Biochemist: The target is colicin D from Auraticoccus monumenti: MVTSPHQVQKKFKHAGDFGIPGNYNKAKGEQYDRVLHDHVNAPTTTPIDGTYHREPVIHHLDTSTGLNVVTKPDGRFVTAWKFNSDQLRNVTTHGGL

The starting antibody Fv is: VH: EVQLQQSGAELVRPGASVKLSCTGSGFTFSSYFMHWVKQRPEQGLEWIGRIFPGDGTAKYDPKFQGKATMTADTSSNTAYLQLSSLTSEDTAVYYCARPRIMAFEYWGQGTTLTVSS VL: DIVMTQSQKFMSTSVGDRVSVTCKASQNILYLVAWYQQKPGQSPKALIYSADVRASGVPDRFTGSGSGTDFTLTISNVQSEDLAEYFCQQTYTGPTTFGAGTKLELK

This is the structural model for those sequences.
Amino acid sequence: MVTSPHQVQKKFKHAGDFGIPGNYNKAKGEQYDRVLHDHVNAPTTTPIDGTYHREPVIHHLDTSTGLNVVTKPDGRFVTAWKFNSDQLRNVTTHGGL
Amino acid sequence: EVQLQQSGAELVRPGASVKLSCTGSGFTFSSYFMHWVKQRPEQGLEWIGRIFPGDGTAKYDPKFQGKATMTADTSSNTAYLQLSSLTSEDTAVYYCARPRIMAFEYWGQGTTLTVSS
Amino acid sequence: DIVMTQSQKFMSTSVGDRVSVTCKASQNILYLVAWYQQKPGQSPKALIYSADVRASGVPDRFTGSGSGTDFTLTISNVQSEDLAEYFCQQTYTGPTTFGAGTKLELK
């Protein structure tokens, strides 16, 4: 997975789902970047080919927590958040959000 | 049409190493995880691990750490499984498989490895 | 690791019958099970994933059900080409693991 500081900051609004509370700062952005990489590389994470806003993506989903990290097919980070039950079912059934 | 073509059967001596291959066509090879699965008649199907050819990142079942090494070459659309320090327990059919959503929908034809003295 | 148990190694049936293959997970895996068919000398073929979703090109006579720990693959109106081995797989967490298989054979 490839991240940029700009994209991490832009998508920081869901960092609380990953255990990083409060407003963005540079140190929290670097922490979030590490947490996102750890998530994608975790043995409990399942990569699922699918879509996000009708674009091809890979969902990096931990089904036990509902935590998901979205990347482009080339590995660029797009966004991340904790799924509700409908989102979990949709991704595991047809891969789409 | 998605196709996975595996290398031919191997007969090798204990203690040697072998490198099996899996060539993908009909999809963007660098953008899909490739999985490797071992099958023995009495032990069934065992997941070895997965590799993302786009960056070469691999994950292994702990049982195969040190035994198996997965690599990929995006220029040839080929994934490789190297097995080292071969024993009779490594005698099996080895499959590559590409997932679709929550199942392995595409399988190679399998490569039979026989480890014999 | 999550153990997937298929308690019956063999099941006998006749063409036209309805047969159910069972699989039990060692812990709750939600609905995250897949089913595969394998014939001698062939690669596995995906039938069902996420408990009840048919894979591409799979006939309607194959259905999946269950949640939690207990899962079932049901074959309605068994055909001669359905005589094969059937495996369940948990896709809930890594490493993914498979059942030992159930062979479906003619009476």

Structural biologist: Every structure and binding change discussed here is a computational prediction, not an experimental observation.

Biochemist: With each chain numbered sequentially, the first round is heavy-chain Met102→Arg with light-chain Asp52→Glu/Thr93→Ile. Is binding up, down or flat?

Structural biologist: Predicted to be far down. Heavy-chain Met102 rests against target Ile48 and Thr92. Arginine keeps both, reaches target Thr46 and hydrogen-bonds to Thr63, but its charge may be costly in this partly nonpolar spot. Light-chain Glu52 preserves the salt bridge to target Arg89, and light-chain Ile93 meets target Ser64. Backbone hydrogen bonds to target Asp49 and Pro43 disappear. No single mutation can be blamed, and the starting design remains the incumbent.

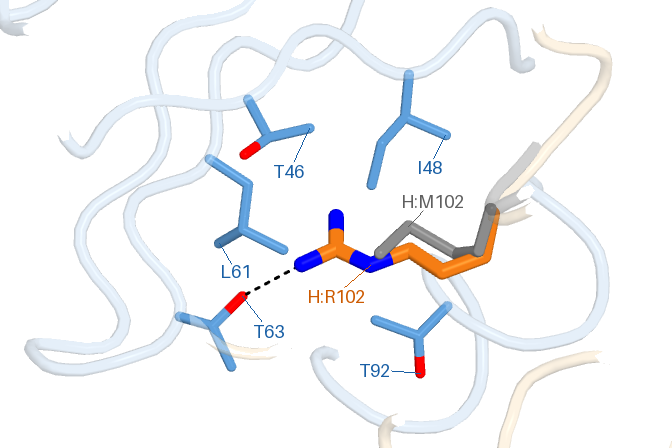
Heavy-chain Met102→Arg, with the old side chain gray, the new one orange, and target Thr46, Ile48, Leu61, Thr63 and Thr92 blue. Dashes in these pictures mark polar contacts in a single prediction; some don't hold up in repeat predictions, and the text doesn't count them.

Biochemist: Does heavy-chain Gly54→Lys/Met102→Leu with light-chain Val53→Ile impair binding?

Structural biologist: No, it improves predicted binding. Heavy-chain Lys54 lies against target Asp74, where glycine has no lasting contact, and the opposite charges may help. Heavy-chain Leu102 keeps methionine's contacts with target Ile48 and Thr92, while light-chain Ile53 offers target Thr93 a slightly larger nonpolar side chain. Their contributions aren't separated here, and all three enter the new incumbent.

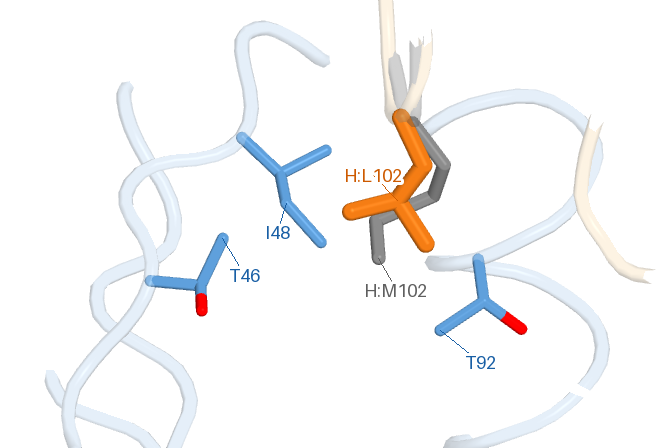
Heavy-chain Met102→Leu beside target Thr46, Ile48 and Thr92.

Biochemist: Does heavy-chain Ile101→Tyr with light-chain Ile53→Gly/Gly94→Tyr bind less well than that incumbent?

Structural biologist: Yes, far less well in the prediction. No reliable binding arrangement emerges, so the new contacts are unknown. In the incumbent, heavy-chain Ile101 nestles among target Ile48, Thr92, Thr93 and His94, where tyrosine may not fit. The light-chain mutations remove a side chain touching target Thr93 and add bulk near Pro43 and Thr44, either of which could also hurt.

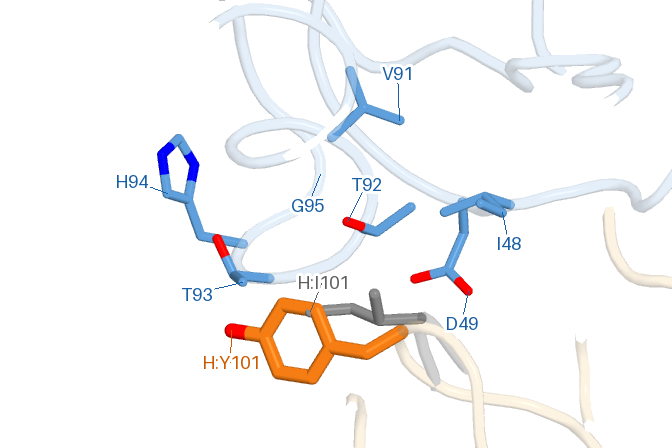
Heavy-chain Ile101→Tyr laid onto the incumbent's pose, near target Ile48, Asp49, Thr92, Thr93 and His94.

Biochemist: Is the heavy-chain Phe52→Tyr version a better binder than the incumbent?

Structural biologist: No, it is predicted to be much poorer. This CDR-H2 phenylalanine sits against target Ile58. Tyrosine loses that contact and only grazes target Pro73, which also loses its packing with heavy-chain Ser31. The added hydroxyl probably fits badly against this nonpolar patch.

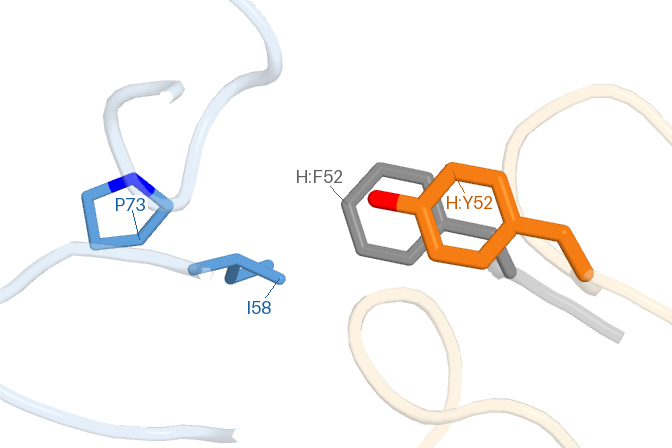
Heavy-chain Phe52→Tyr with target Ile58 and Pro73.

Biochemist: What happens to binding with light-chain Tyr92→Phe?

Structural biologist: It is expected to stay put. Either ring in CDR-L3 contacts target Thr63 and Ser64, and the hydrogen bond to Thr63 comes from the antibody's backbone, so the hydroxyl appears dispensable. The incumbent keeps tyrosine.

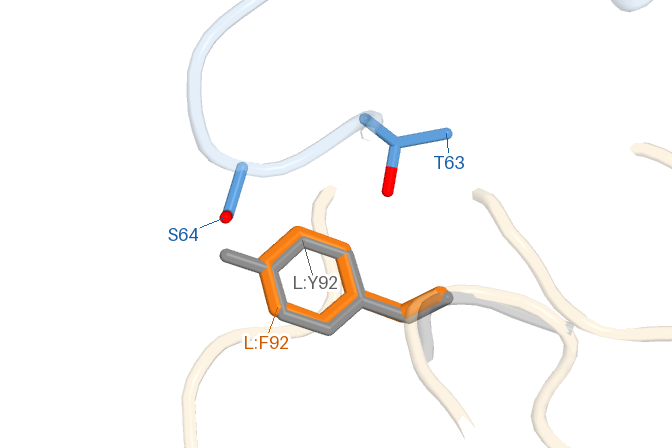
Light-chain Tyr92→Phe beside target Thr63 and Ser64.

Biochemist: Up, down or flat for heavy-chain Arg50→Gly/Lys54→Arg with light-chain Tyr49→Arg?

Structural biologist: Flat, as modelled. Removing heavy-chain Arg50 sacrifices a hydrogen bond to the target Thr45 backbone and contact with Pro47. Heavy-chain Arg54 still meets target Asp74, and light-chain Arg49 keeps the bond to the target Thr93 backbone without tyrosine's packing. Other contacts shift, and new hydrogen bonds from heavy-chain Asp55 and Lys59 may offset the losses. None of the mutations is kept.

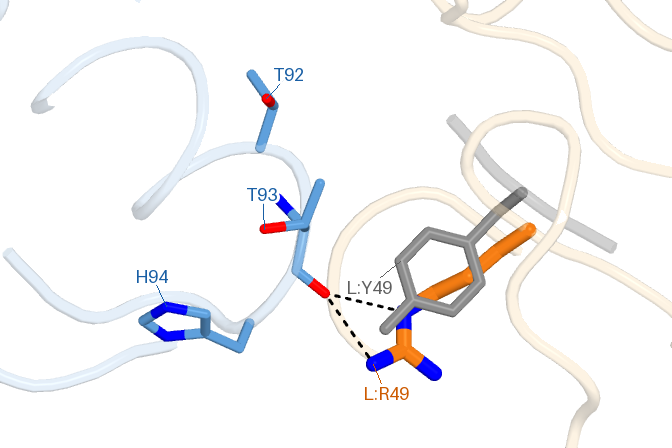
Light-chain Tyr49→Arg near target Thr92, Thr93 and His94.

Biochemist: Does heavy-chain Phe33→Tyr impair binding?

Structural biologist: No, predicted binding is left intact. The CDR-H1 ring stays on target Pro47, adds contacts with Ile58 and His60, and hydrogen-bonds to that histidine. These bring no clear gain, perhaps because stripping water from the hydroxyl costs about what the bond returns. Phenylalanine stays.

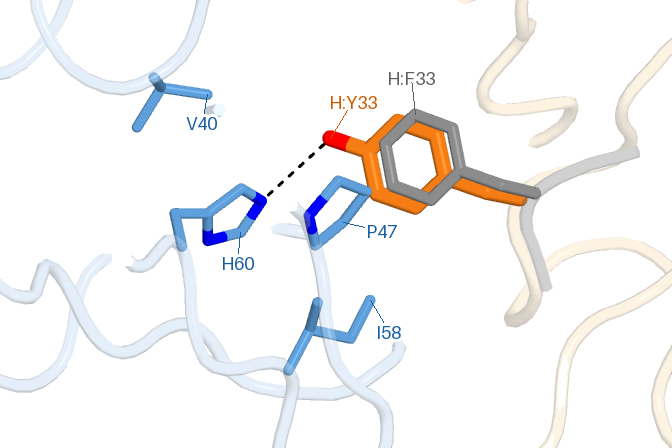
Heavy-chain Phe33→Tyr among target Val40, Pro47, Ile58 and His60.

Biochemist: Does heavy-chain Lys54→Gly/Leu102→Pro with light-chain Tyr31→Phe bind less well than the incumbent?

Structural biologist: Yes, computed binding is far weaker, with no trustworthy pose to inspect. Proline could distort CDR-H3 where leucine meets target Ile48 and Thr92. But the variant also gives up the lysine beside target Asp74 and the light-chain hydroxyl that bonds to target Thr92, so the cause is unresolved.

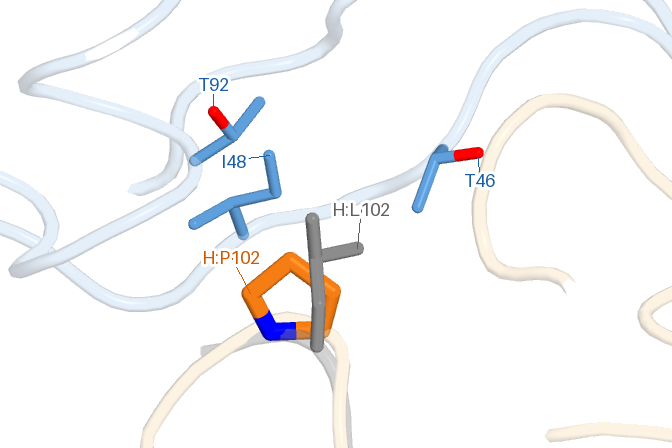
Heavy-chain Leu102→Pro with target Thr46, Ile48 and Thr92.

Biochemist: Does heavy-chain Ile101→Leu make a better binder?

Structural biologist: No, the two are predicted to be on par. Leucine retains the backbone hydrogen bond to target Asp49 and contact with His94, but loses Ile48, Thr92 and Thr93. The contacts don't explain why that costs so little. The incumbent keeps isoleucine.

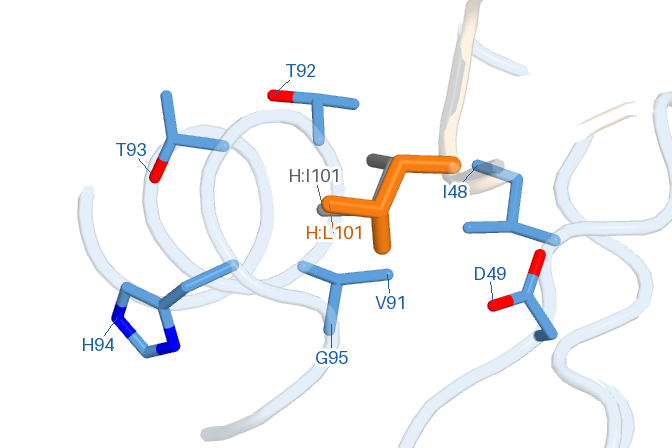
Heavy-chain Ile101→Leu near target Ile48, Asp49, Thr92, Thr93 and His94.

Biochemist: What happens with light-chain Ile53→Leu?

Structural biologist: Binding is expected to fall sharply. Both side chains touch target Thr93 from CDR-L2, so the contacts offer no explanation. Isoleucine and the original valine both branch at the beta carbon, which may suit this site, but that is only an inference.

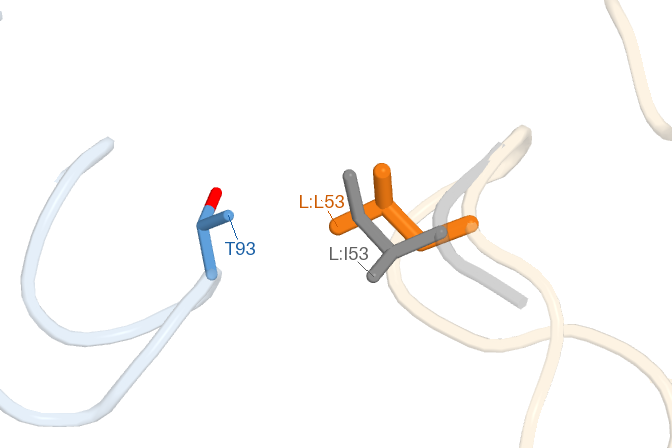
Light-chain Ile53→Leu beside target Thr93.

Biochemist: The next round combines heavy-chain Phe33→Tyr/Arg100→Leu with light-chain Leu30→Phe. Up, down or flat?

Structural biologist: Down, by prediction. Heavy-chain Tyr33 contacts target Pro47 and His60. Heavy-chain Arg100 brushes target Asp49, and light-chain Leu30 brushes target Thr63 and Leu88, whereas neither replacement holds a contact. Since the tyrosine is neutral alone, suspicion falls on one or both of the others.

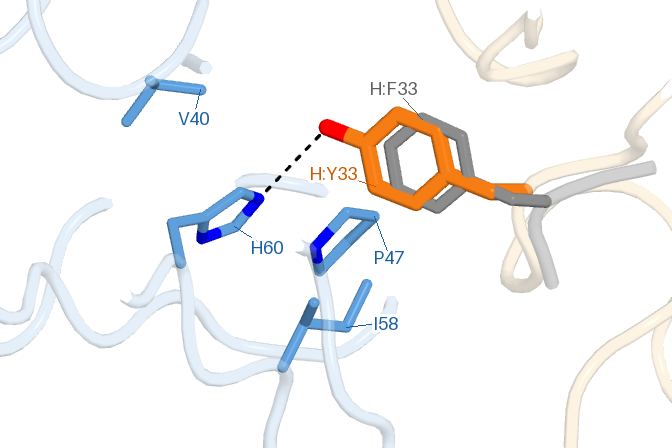
Heavy-chain Phe33→Tyr with target Val40, Pro47, Ile58 and His60.

Biochemist: Does light-chain Pro95→Leu impair binding?

Structural biologist: No, modelled binding improves. Proline makes no persistent contact from CDR-L3, whereas leucine lies against target Pro43 and Thr44. Light-chain Gly94 gains a backbone-to-backbone hydrogen bond with target Thr44. Heavy-chain Arg50 now bonds to the backbone of target Pro43, which heavy-chain Lys59 also touches. Added nonpolar surface and a less constrained backbone plausibly help the loops settle together. This becomes the incumbent.

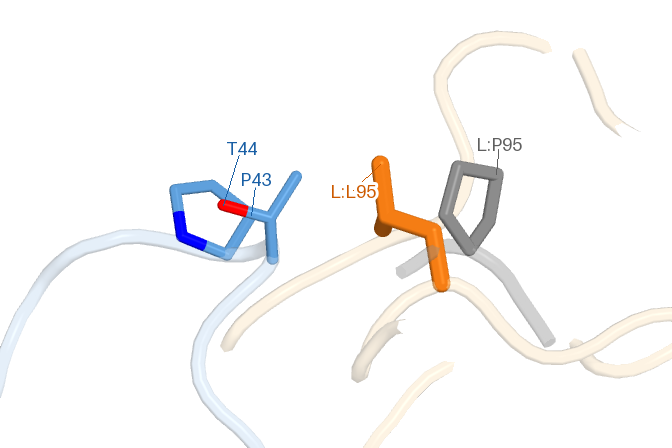
Light-chain Pro95→Leu beside target Pro43 and Thr44.

Biochemist: Does heavy-chain Arg100→Lys/Leu102→Arg with light-chain Thr93→His bind less well than this incumbent?

Structural biologist: Yes, it is predicted to bind far less well. Heavy-chain Arg102 keeps leucine's partners and hydrogen-bonds to target Thr46, heavy-chain Lys100 skims target Asp49, and light-chain His93 meets target Pro43 and Thr44. However, heavy-chain Arg50 and Lys59 lose target Pro43, and heavy-chain Ile101 loses target Thr92. That last loss recurs from the first round, casting suspicion on the arginine without isolating it.

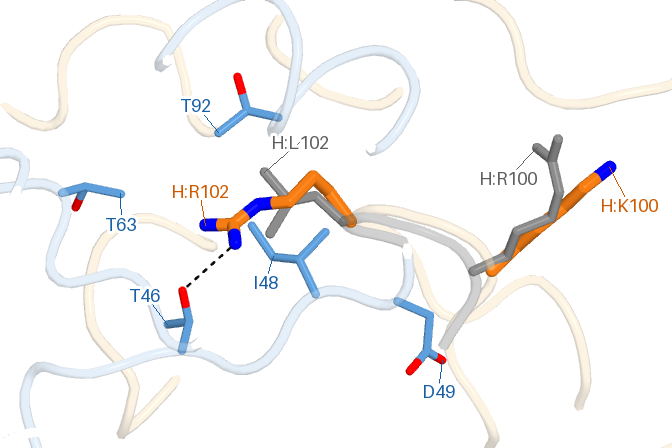
Heavy-chain Arg100→Lys/Leu102→Arg near target Thr46, Ile48, Asp49, Thr63 and Thr92.

Biochemist: Is heavy-chain Asp55→Ser/Leu102→Asp with light-chain Asp52→Thr a better binder?

Structural biologist: No, it is a much poorer one as computed. Heavy-chain Asp102 loses target Ile48 and hardly reaches Thr92, as might be expected when a short, charged side chain replaces leucine. Light-chain Thr52 forfeits the salt bridge to target Arg89, and heavy-chain Ser55 loses a faint contact with target Met1. Lost packing and lost charge pairing could both matter.

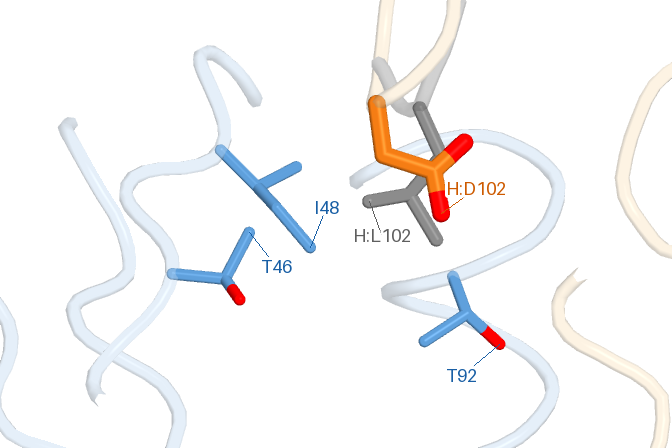
Heavy-chain Leu102→Asp with target Thr46, Ile48 and Thr92.

Biochemist: What happens with heavy-chain Ser31→Ile?

Structural biologist: Predicted binding holds steady. Serine touches target Pro73 and hydrogen-bonds to its backbone. Isoleucine keeps only the packing, and its larger nonpolar surface may make up the difference. Serine stays.

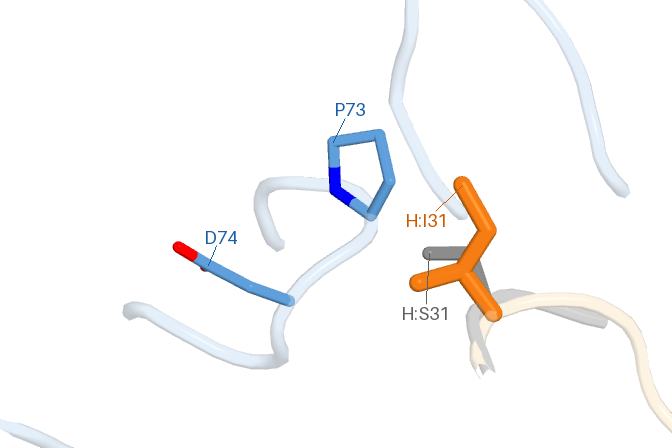
Heavy-chain Ser31→Ile near target Pro73 and Asp74.

Biochemist: Up, down or flat for heavy-chain Leu102→Met?

Structural biologist: Flat in the prediction, so leucine stays. Both nonpolar side chains rest against target Ile48 and Thr92. This reversal suggests that the second round's gain owes more to heavy-chain Lys54, light-chain Ile53 or both, although the background now differs.

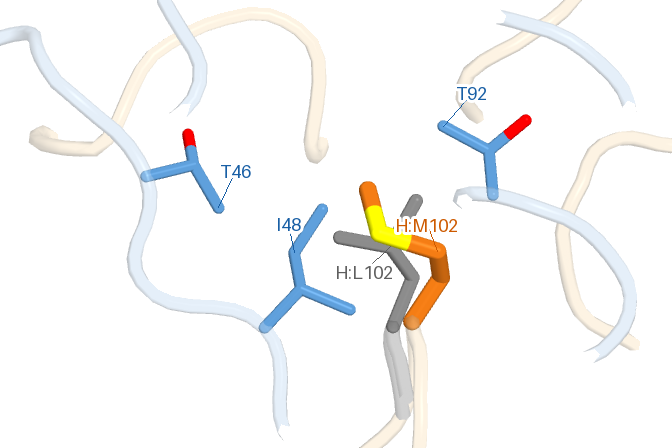
Heavy-chain Leu102→Met beside target Thr46, Ile48 and Thr92.

Biochemist: Which design is best overall?

Structural biologist: The one carrying heavy-chain Gly54→Lys/Met102→Leu and light-chain Val53→Ile/Pro95→Leu, predicted to bind far better than the start: VH: EVQLQQSGAELVRPGASVKLSCTGSGFTFSSYFMHWVKQRPEQGLEWIGRIFPKDGTAKYDPKFQGKATMTADTSSNTAYLQLSSLTSEDTAVYYCARPRILAFEYWGQGTTLTVSS VL: DIVMTQSQKFMSTSVGDRVSVTCKASQNILYLVAWYQQKPGQSPKALIYSADIRASGVPDRFTGSGSGTDFTLTISNVQSEDLAEYFCQQTYTGLTTFGAGTKLELK

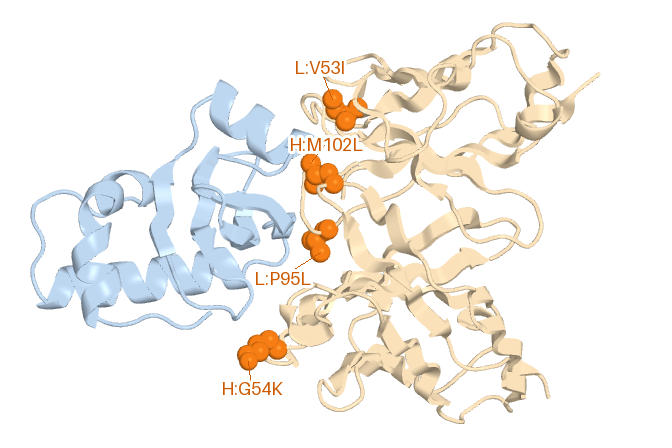
The whole final complex, with the target pale blue, the binder pale orange and side chains that differ from the start as orange spheres.

Biochemist: What does this target want from a binder?

Structural biologist: The predictions favor aliphatic side chains against target Ile48 and the helical stretch from Thr92 to His94: isoleucine or leucine at heavy-chain 101, leucine or methionine at heavy-chain 102, and isoleucine at light-chain 53. Around them, the best design keeps hydrogen bonds from light-chain Tyr31, Tyr49 and Ser50, plus the salt bridge from light-chain Asp52 to target Arg89.

They also favor heavy-chain Phe52 against target Ile58 and light-chain Leu95 against target Pro43 and Thr44, each supported by a single mutation. Either phenylalanine or tyrosine serves at heavy-chain 33 and light-chain 92. Heavy-chain Lys54 may help, though its contact with target Asp74 is not a steady feature of the final complex.

They disfavor tyrosine at heavy-chain 52 and leucine at light-chain 53, conservative as both look. Charge or proline at heavy-chain 102 and tyrosine at heavy-chain 101 also seem best avoided, though that evidence comes only from combined mutations.